# A nanobody against aldose 1-epimerase

How does a binder fit a surface that mixes opposite charges with rings and exposed backbone? This site on aldose 1-epimerase from Sulfolobaceae presents arginines, acidic residues, histidines and tyrosines, and burying a polar group without a partner costs energy. All structures and outcomes here are model predictions, and experiments might show something different.

Target sequence: MQVRISSGELEAIIDQRGAYLTSFKMKGKNVITEGQERQTRGGMAILLPFANRVKGGRYEWKGRVYNLPLNREGNAIHGLVMDKTFQILFRDDREVRLGTELRDQGYPSRLNVEVNYSLRSELRCTISVKNEGDEAPLVVGTHPYFIVKGDWRISPSKGKRCVMREKIPTGEMIDFNITQGDYDDCFYLPGDVILSSNYSRVKISKPGMDFVQLYTGIPGAVAVEPMSGAPNAFNNGIGLITLASGERREFEIEIQVSLVEEG

Starting nanobody: QVQLQESGGGSVQAGGSLRLSCVASGSISKFYLLDWYRQAPGKQRELVAGIAFNGYLKYGDFVKGRFTISRDNAKNTVYLQMDSLKPEDTAVYYCAASIDSDDDDYPDYWGHGTQVTVSS

Modelled complex:
């Protein structure tokens, strides 16, 4: 079931399946691509308890081996909540809060997950995770596909690129200047990120989410994916959160948009 | 725009073998997934075999070790070796490719198909 919220010239549609943002518009124009049946091809998917890959779908935690569902390349990817139906906990014209329990044999604990979308002059997405079991690993991310026109630019453009082998970080990071091109790459980019093109200027505020996957595989869009940790963090520990028993942790993404003036 | 062309289909008696080939119009080293699917009359398409960019293999449960997927990047060709063929393997076989690297196991490009008929 989809929920619509609006405020001024902003509107958004959220699907209860995955707390998936399927539409975000300013002045009737899409800021992100429309949601798809496969949440990683459009819109903004919510990614937890890991973002991006876990190598071999396998990790060790507290002396036990855990196995996750494998994709076609033999890894696990993008968490365990995309297929879950979230319950609507609260809604009004400008805001919706959704919740679910995450419990999975591939994960060492039970999590209470709440996702809140609100609109004012910006879109704000807050992900709240409470650990209701034993100490557990966590990475949180989102997967927004921003529409671009012509060449695009990321500011700041200088960051550290994760060196990858077969889409898994080696553990090495190198200084890198991000320019127009093709990417499926993770960067360490603390602070706000601005994506600009002839279509819009999008400022992404992402406290606590210092890693950004940049993905250009869908024509006409750039995915700028804030993540709290690197790919394969469940194995390599890079950016990994250890969520204590009973601990609640919040993650916030704020998307501010200025459309390029029409001629 | 990628074009895929299958060949090597035909009629064979049960227990026989066929080798399917699929030639791509561009370099196959750029593909995330290279797959063979099949569709029998009145049934949905189903994955027969696939090979990912990193060499990871997947076979449909019905294959039971009888089929082998391979690729030759120099020839831009993907092969499906089919051994111990059964009448139930009768179908149109399709080559498919995905270029999307973000956990998308749904093909972006399809060939036109090649008929395989296995008689008892």
């Amino acid at each position: 079931m989809q929920v619509r919220i609006s405020s001024g010239e902003l509107e958004a549609i959220i699907d209860q399946r995955g707390a998936y943002l399927t539409s975000f518009k300013m002045k009737g124009k899409n800021v992100i691509t429309e949601g798809q049946e496969r949440q990683t091809r459009g819109g903004m998917a919510i990614l937890l308890p890991f973002a991006n890959r876990v190598k071999g779908g396998r990790y060790e935690w507290k002396g036990r081996v855990y196995n996750l569902p494998l994709n076609r390349e033999g890894n696990a990817i993008h968490g365990l909540v995309m297929d879950k139906t979230f319950q609507i906990l609260f809604r009004d014209d400008r805001e919706v809060r959704l919740g679910t329990e995450l419990r999975d044999q591939g994960y060492p604990s039970r999590l209470n997950v709440e996702v809140n979308y609100s609109l004012r002059s910006e879109l704000r997405c807050t992900i709240s995770v409470k650990n209701e079991g034993d100490e557990a690993p966590l990475v949180v991310g989102t997967h927004p596909y921003f529409i671009v026109k012509g060449d695009w630019r990321i500011s700041p453009s200088k960051g550290k690129r994760c060196v990858m082998r077969e889409k898994i970080p080696t553990g090495e990071m190198i200084d890198f200047n991000i320019t127009q091109g093709d990417y499926d790459d993770c960067f360490y980019l603390p602070g706000d990120v601005i994506l600009s093109s002839n279509y819009s200027r999008v400022k992404i505020s992402k406290p606590g989410m210092d890693f950004v996957q940049l993905y250009t595989g869908i024509p006409g869009a750039v995915a700028v994916e804030p993540m709290s940790g690197a790919p394969n963090a469940f194995n390599n520990g890079i950016g990994l959160i250890t969520l204590a028993s009973g601990e609640r942790r919040e993650f916030e993404i704020e998307i501010q948009v200025s459309l390029v003036e029409e001629g | 725009q990628v074009q895929l062309q299958e060949s090597g289909g035909g009629s064979v008696q049960a227990g026989g073998s066929l080798r399917l080939s699929c030639v791509a119009s561009g370099s196959i080293s750029k593909f995330y997934l290279l797959d063979w699917y099949r569709q029998a009359p009145g049934k949905q398409r189903e994955l027969v075999a696939g090979i990912a960019f990193n060499g990871y293999l997947k076979y449909g449960d019905f294959v039971k070790g009888r089929f082998t997927i391979s690729r030759d990047n120099a020839k831009n060709t993907v092969y499906l070796q089919m051994d111990s063929l059964k009448p139930e393997d009768t179908a149109v076989y399709y080559c498919a490719a995905s270029i999307d690297s973000d956990d998308d196991d749904y093909p972006d490009y399809w060939g036109h198909g090649t008929q395989v008929t296995v008689s008892s």

Residues are numbered sequentially along each chain, not by an antibody scheme. Every swap is in the binder, and each variant is compared with the working design, the best so far.

## The target's Arg72–Glu73 loop and its surroundings

Q: What does Asn54Tyr do in CDR2?

A: It is predicted to impair binding severely. Binder Asn54 hydrogen-bonds to the backbone of target Glu73 and rests against Glu166. With tyrosine, the binder has no reliable placement. A large ring probably cannot fit where the compact amide reaches the backbone.

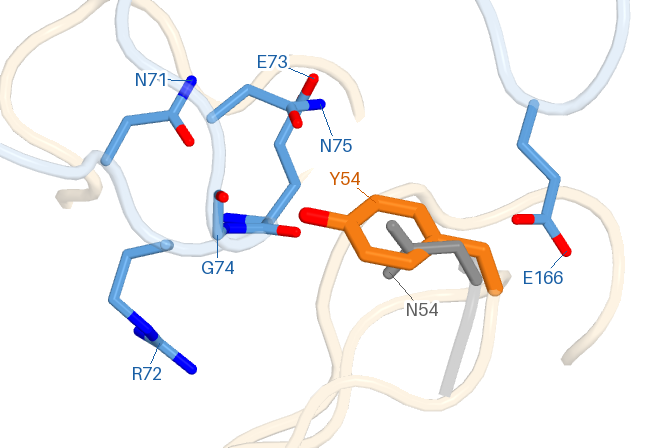
Asn54Tyr overlaid on the earlier pose near target Glu73 and Glu166, with the old side chain gray, the new one orange and target residues blue. Each close-up shows one of several predicted models, with close polar atoms joined by dashes; the text follows the consensus of the predictions, so the two can differ.

Q: How does Tyr32Val fare in CDR1?

A: Predicted binding is essentially unchanged. Binder Tyr32 lies against target Glu73 and hydrogen-bonds to it, whereas valine only grazes it. Binder Ser101 gains contacts with target Asn71, Arg72 and Glu73, while CDR3 loses others to target Asp184 and Tyr215. These changes may cancel, and the working design keeps Tyr32.

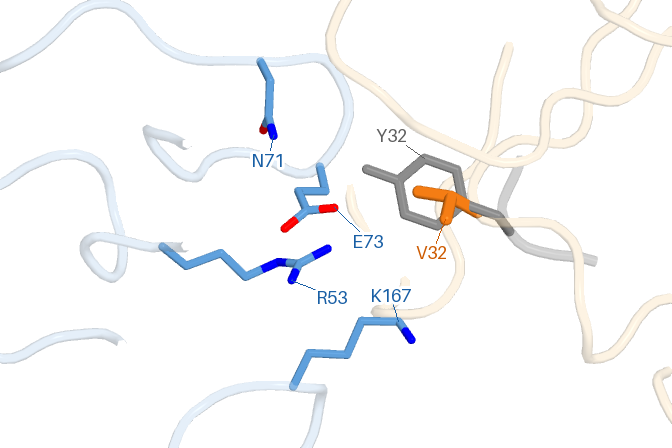
Tyr32Val with target Arg53, Asn71, Glu73 and Lys167.

Q: What follows from Ser101Tyr in CDR3?

A: The variant is expected to be a much weaker binder. Binder Ser101 hydrogen-bonds to target Asp184 and, through its own backbone, to Arg53. The tyrosine version finds no convincing pose, which suggests too little room for a ring.

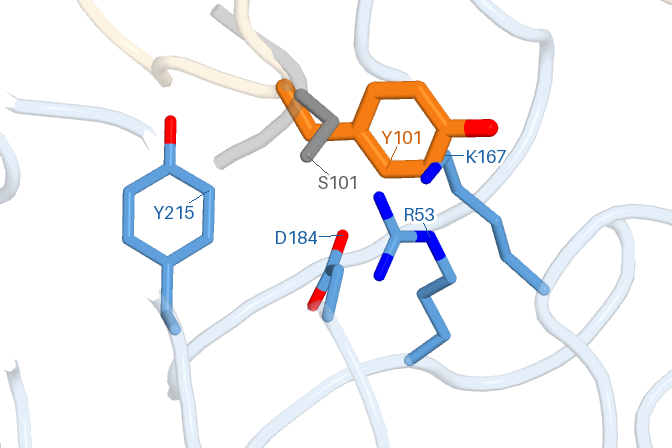
Ser101Tyr overlaid on the earlier pose, with target Arg53, Lys167, Asp184 and Tyr215.

Q: What about Tyr56Thr in CDR2?

A: This swap is predicted to improve binding. Binder Tyr56 lies across target Arg72, Glu73 and Gly74. Threonine still touches Glu73 and adds a hydrogen bond to its backbone, so a short hydroxyl side chain seems to suit this loop. The pose shifts: binder Tyr32 leaves target Glu73 to bond with Asp184, binder Ile99 meets target Arg41, and binder Asp100 loses its bond to target Tyr215. Thr56 joins the working design.

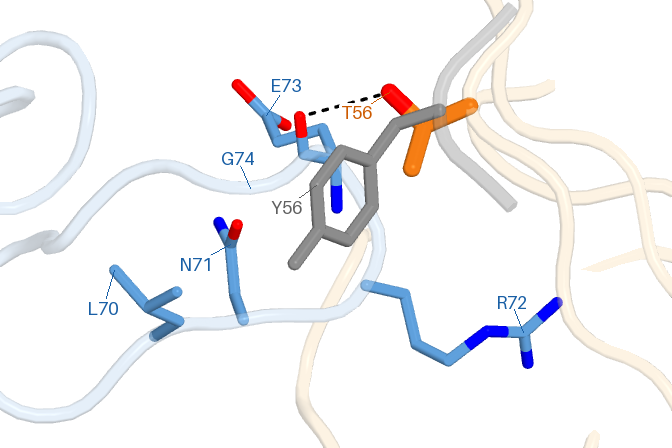
Tyr56Thr beside the target loop from Leu70 to Gly74.

Q: What happens with Asp35Tyr in CDR1?

A: It is predicted to impair binding greatly. Binder Asp35 forms a salt bridge with target Arg72, and the variant cannot be placed with confidence. Tyrosine removes the negative charge and adds bulk, and either could be responsible.

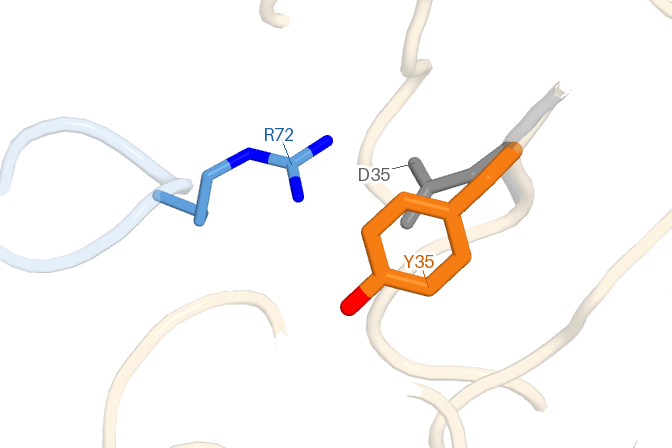
Asp35Tyr overlaid on the earlier pose, with target Arg72.

Q: How does Ser101Asn compare?

A: A far weaker binder is expected. In the working design, binder Ser101 now sits against target Asn71 and Glu73, hydrogen-bonds to Glu73 and pairs backbone to backbone with Arg72. Asparagine holds no lasting contact, and binder Lys58 also loses target Arg72. Together with the tyrosine result, this suggests that the position needs a very small side chain.

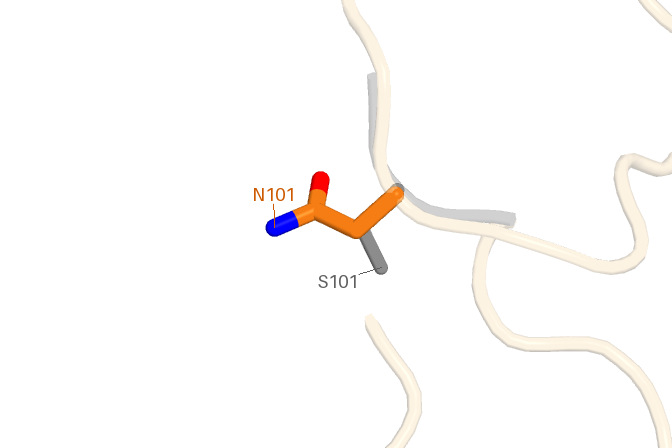
Ser101Asn with the old binder overlaid on the new pose, where no target residue is close enough to draw.

Q: And Leu33Pro together with Ser101Asn?

A: The pair is predicted to impair binding severely. Binder Leu33 normally leans on target Arg72, and Ser101 engages the same loop, but this variant has no dependable pose. Proline may distort CDR1, though Ser101Asn is so damaging alone that the proline's share is unknown.

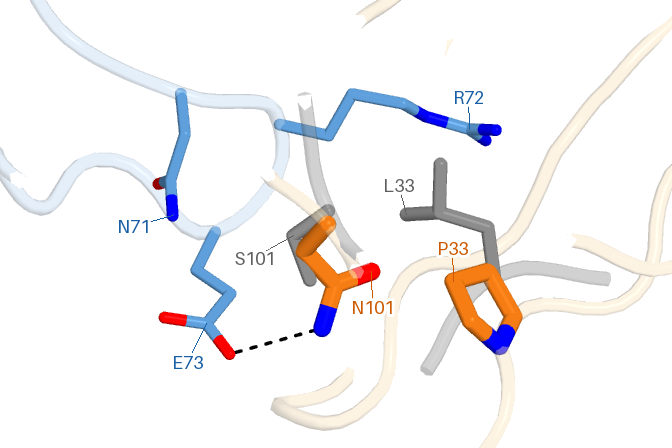
Ser101Asn and Leu33Pro with target Asn71, Arg72 and Glu73.

## CDR3 and the flanking loops

Q: What do Tyr106Thr and Tyr109Asn do together?

A: They are predicted to impair binding. Binder residue 106 keeps its backbone hydrogen bond to target Arg38, while residue 109 loses a faint touch with target Pro219. Binder Asp100 also loses its bond to target Thr40, and binder Ser101 its contact with target Asn71. The rings may help shape CDR3, but neither swap can be blamed individually.

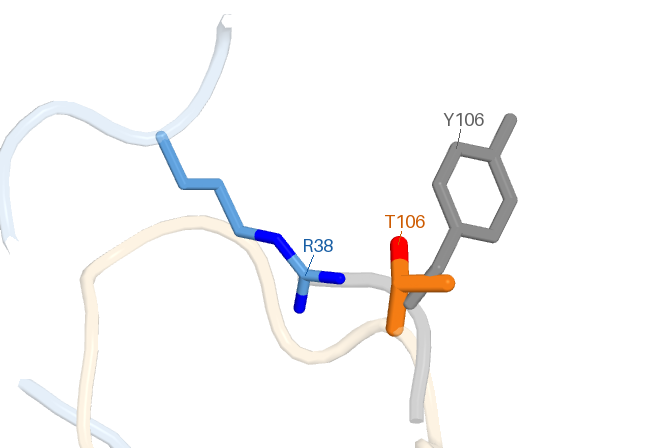
Tyr106Thr with target Arg38.

Q: What is the effect of Asp103Tyr?

A: The variant is expected to be a stronger binder. Binder Asp103 only brushes target Leu70 and Arg72. Tyrosine nestles against target Pro69, Leu70, Asn71 and Ile77, and hydrogen-bonds to the backbones of Pro69 and Ile77. A ring with a polar tip plausibly suits this partly hydrophobic patch. Although binder Asp100 loses its links to target Thr40 and Arg41, Tyr103 is carried forward.

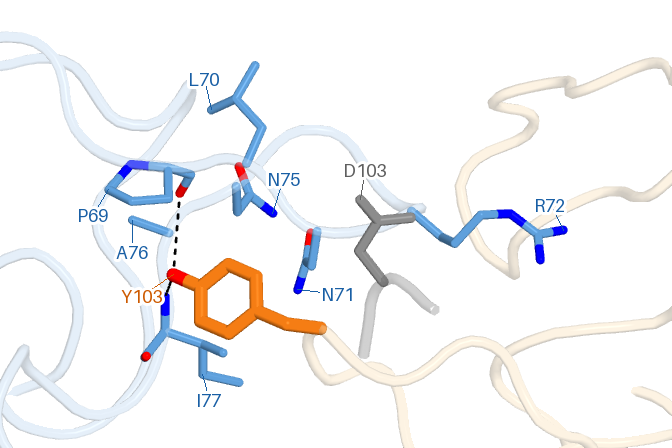
Asp103Tyr among target Pro69, Leu70, Asn71 and Ile77.

Q: What comes of combining Leu33Val and Asn54Lys?

A: This combination is predicted to impair binding greatly. Binder residue 33 lets go of target Arg72, and residue 54 of target Glu73 and Glu166. The pose shifts, bringing binder Lys30 and Phe31 against target Asp182. Lysine might seem a good match for the glutamates, yet it forms no stable contact. The result fits a need for a compact residue at 54, though the valine may contribute.

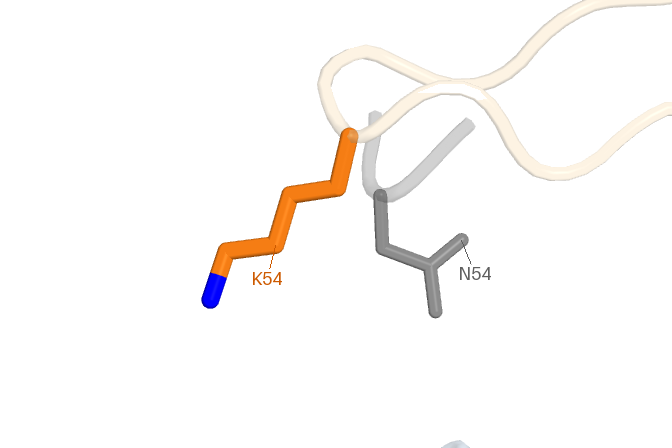
Asn54Lys with the old binder overlaid on the new pose, where no target residue is near enough to draw.

## CDR3 around target Arg38, Thr40 and Arg41

Q: How do Asp100Tyr and Pro107Ala fare as a pair?

A: They are predicted to improve binding. By now, binder Asp100 makes only glancing contact with the target. Tyrosine fits against target Thr40, His78 and Tyr215 and hydrogen-bonds to His78 and His143. Binder Pro107 skims target Arg38, while alanine has no consistent contact. Binder Asp102 trades target Thr40 for a backbone bond with Arg72. The new ring offers the likelier explanation, but alanine could help by loosening the loop, and neither swap is tested alone. Both enter the working design.

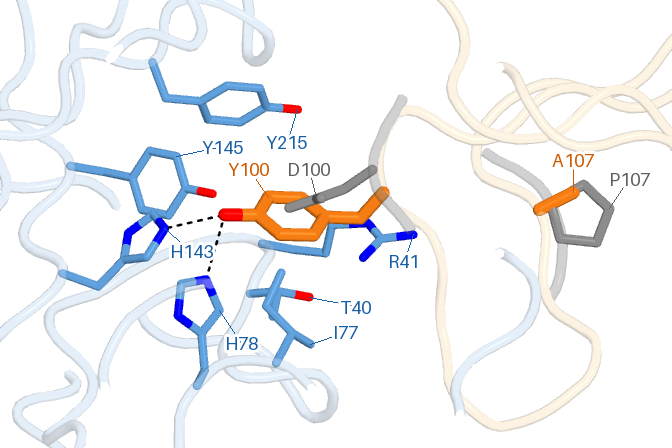
Asp100Tyr and Pro107Ala, with target Thr40, His78, His143 and Tyr215.

Q: What does Asp102Ser change?

A: It is expected to make a much weaker binder. Binder Asp102 forms salt bridges with target Arg38 and Arg41, besides its backbone bond to Arg72. Serine keeps none of these, and binder Ile99 and Ser101 lose contacts too. The negative charge probably anchors this stretch of CDR3.

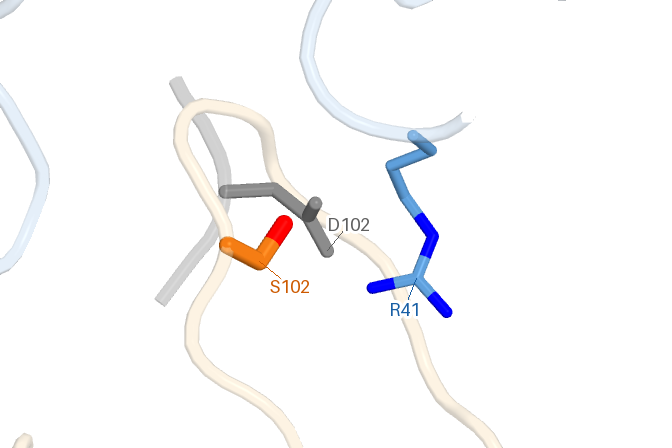
Asp102Ser with the old binder overlaid on the new pose, showing target Arg41.

Q: What about Tyr106Asp, beside the same arginines?

A: This swap is predicted to impair binding sharply. Binder Tyr106 now lies against target Arg38 and Arg41. Aspartate makes a backbone hydrogen bond to Arg38 but no salt bridge, and binder Tyr100 loses its bond to target His143. The ring seems to support the arginines and the loop in a way that extra charge cannot, consistent with the earlier variant containing Thr106.

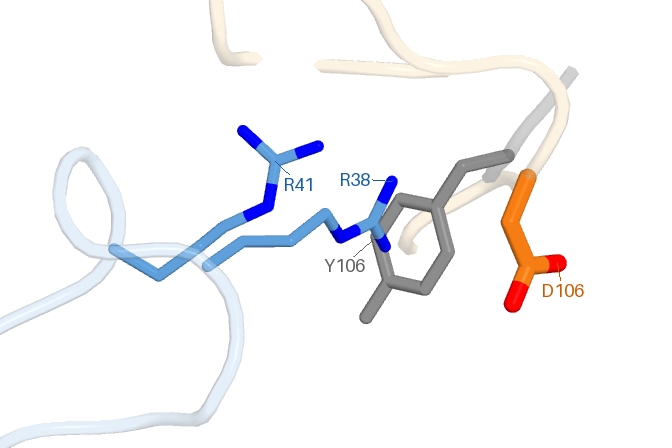
Tyr106Asp with target Arg38 and Arg41.

Q: And what does Asp102Ile do?

A: A far weaker binder is expected. Isoleucine cannot reproduce the salt bridges from binder Asp102 to target Arg38 and Arg41, and no trustworthy pose emerges. A small polar residue and a hydrophobic one both fare badly here, which points to the missing carboxylate.

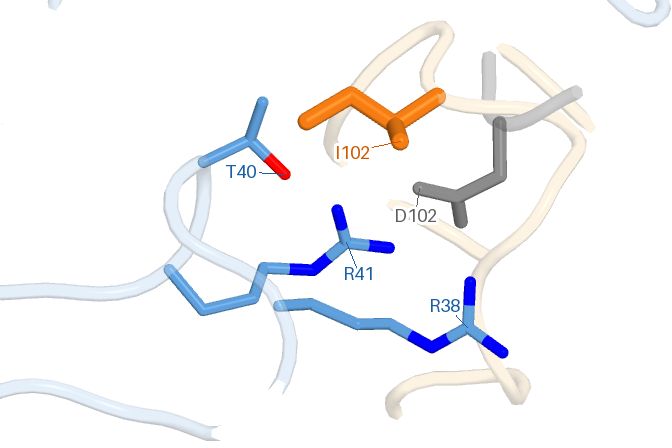
Asp102Ile overlaid on the earlier pose, with target Arg38, Thr40 and Arg41.

## The whole interface

The best design overall carries Tyr56Thr, Asp100Tyr, Asp103Tyr and Pro107Ala. It is expected to be a much stronger binder than the starting nanobody, and its interface is modelled with confidence.

Final nanobody: QVQLQESGGGSVQAGGSLRLSCVASGSISKFYLLDWYRQAPGKQRELVAGIAFNGTLKYGDFVKGRFTISRDNAKNTVYLQMDSLKPEDTAVYYCAASIYSDYDDYADYWGHGTQVTVSS

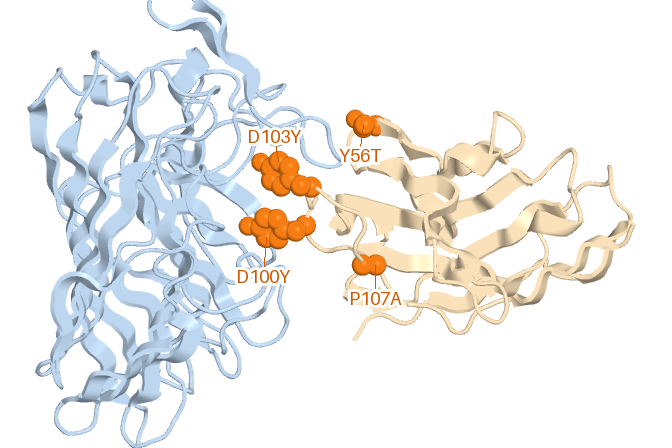
The final complex, with the target pale blue, the binder pale orange and the changed side chains as orange spheres.

Q: What does this target want from a binder?

A: The predictions favor acidic residues where they form salt bridges: binder Asp35 with target Arg72, and binder Asp102 with target Arg38 and Arg41. They favor tyrosine where aspartate is poorly engaged, at binder position 103 by target Pro69 and Ile77, and probably at 100 by the target histidines. Binder Tyr106 is best kept against the arginines.

Around target Glu73, the predictions favor compact hydrogen-bonding side chains: binder Asn54, Thr56 and Ser101. Binder position 32 tolerates valine, at least in the starting design. The changes to avoid are added bulk at 54 or 101, loss of the acid at 35 or 102, and exchanging the ring at 106 for a charge merely because arginines are nearby.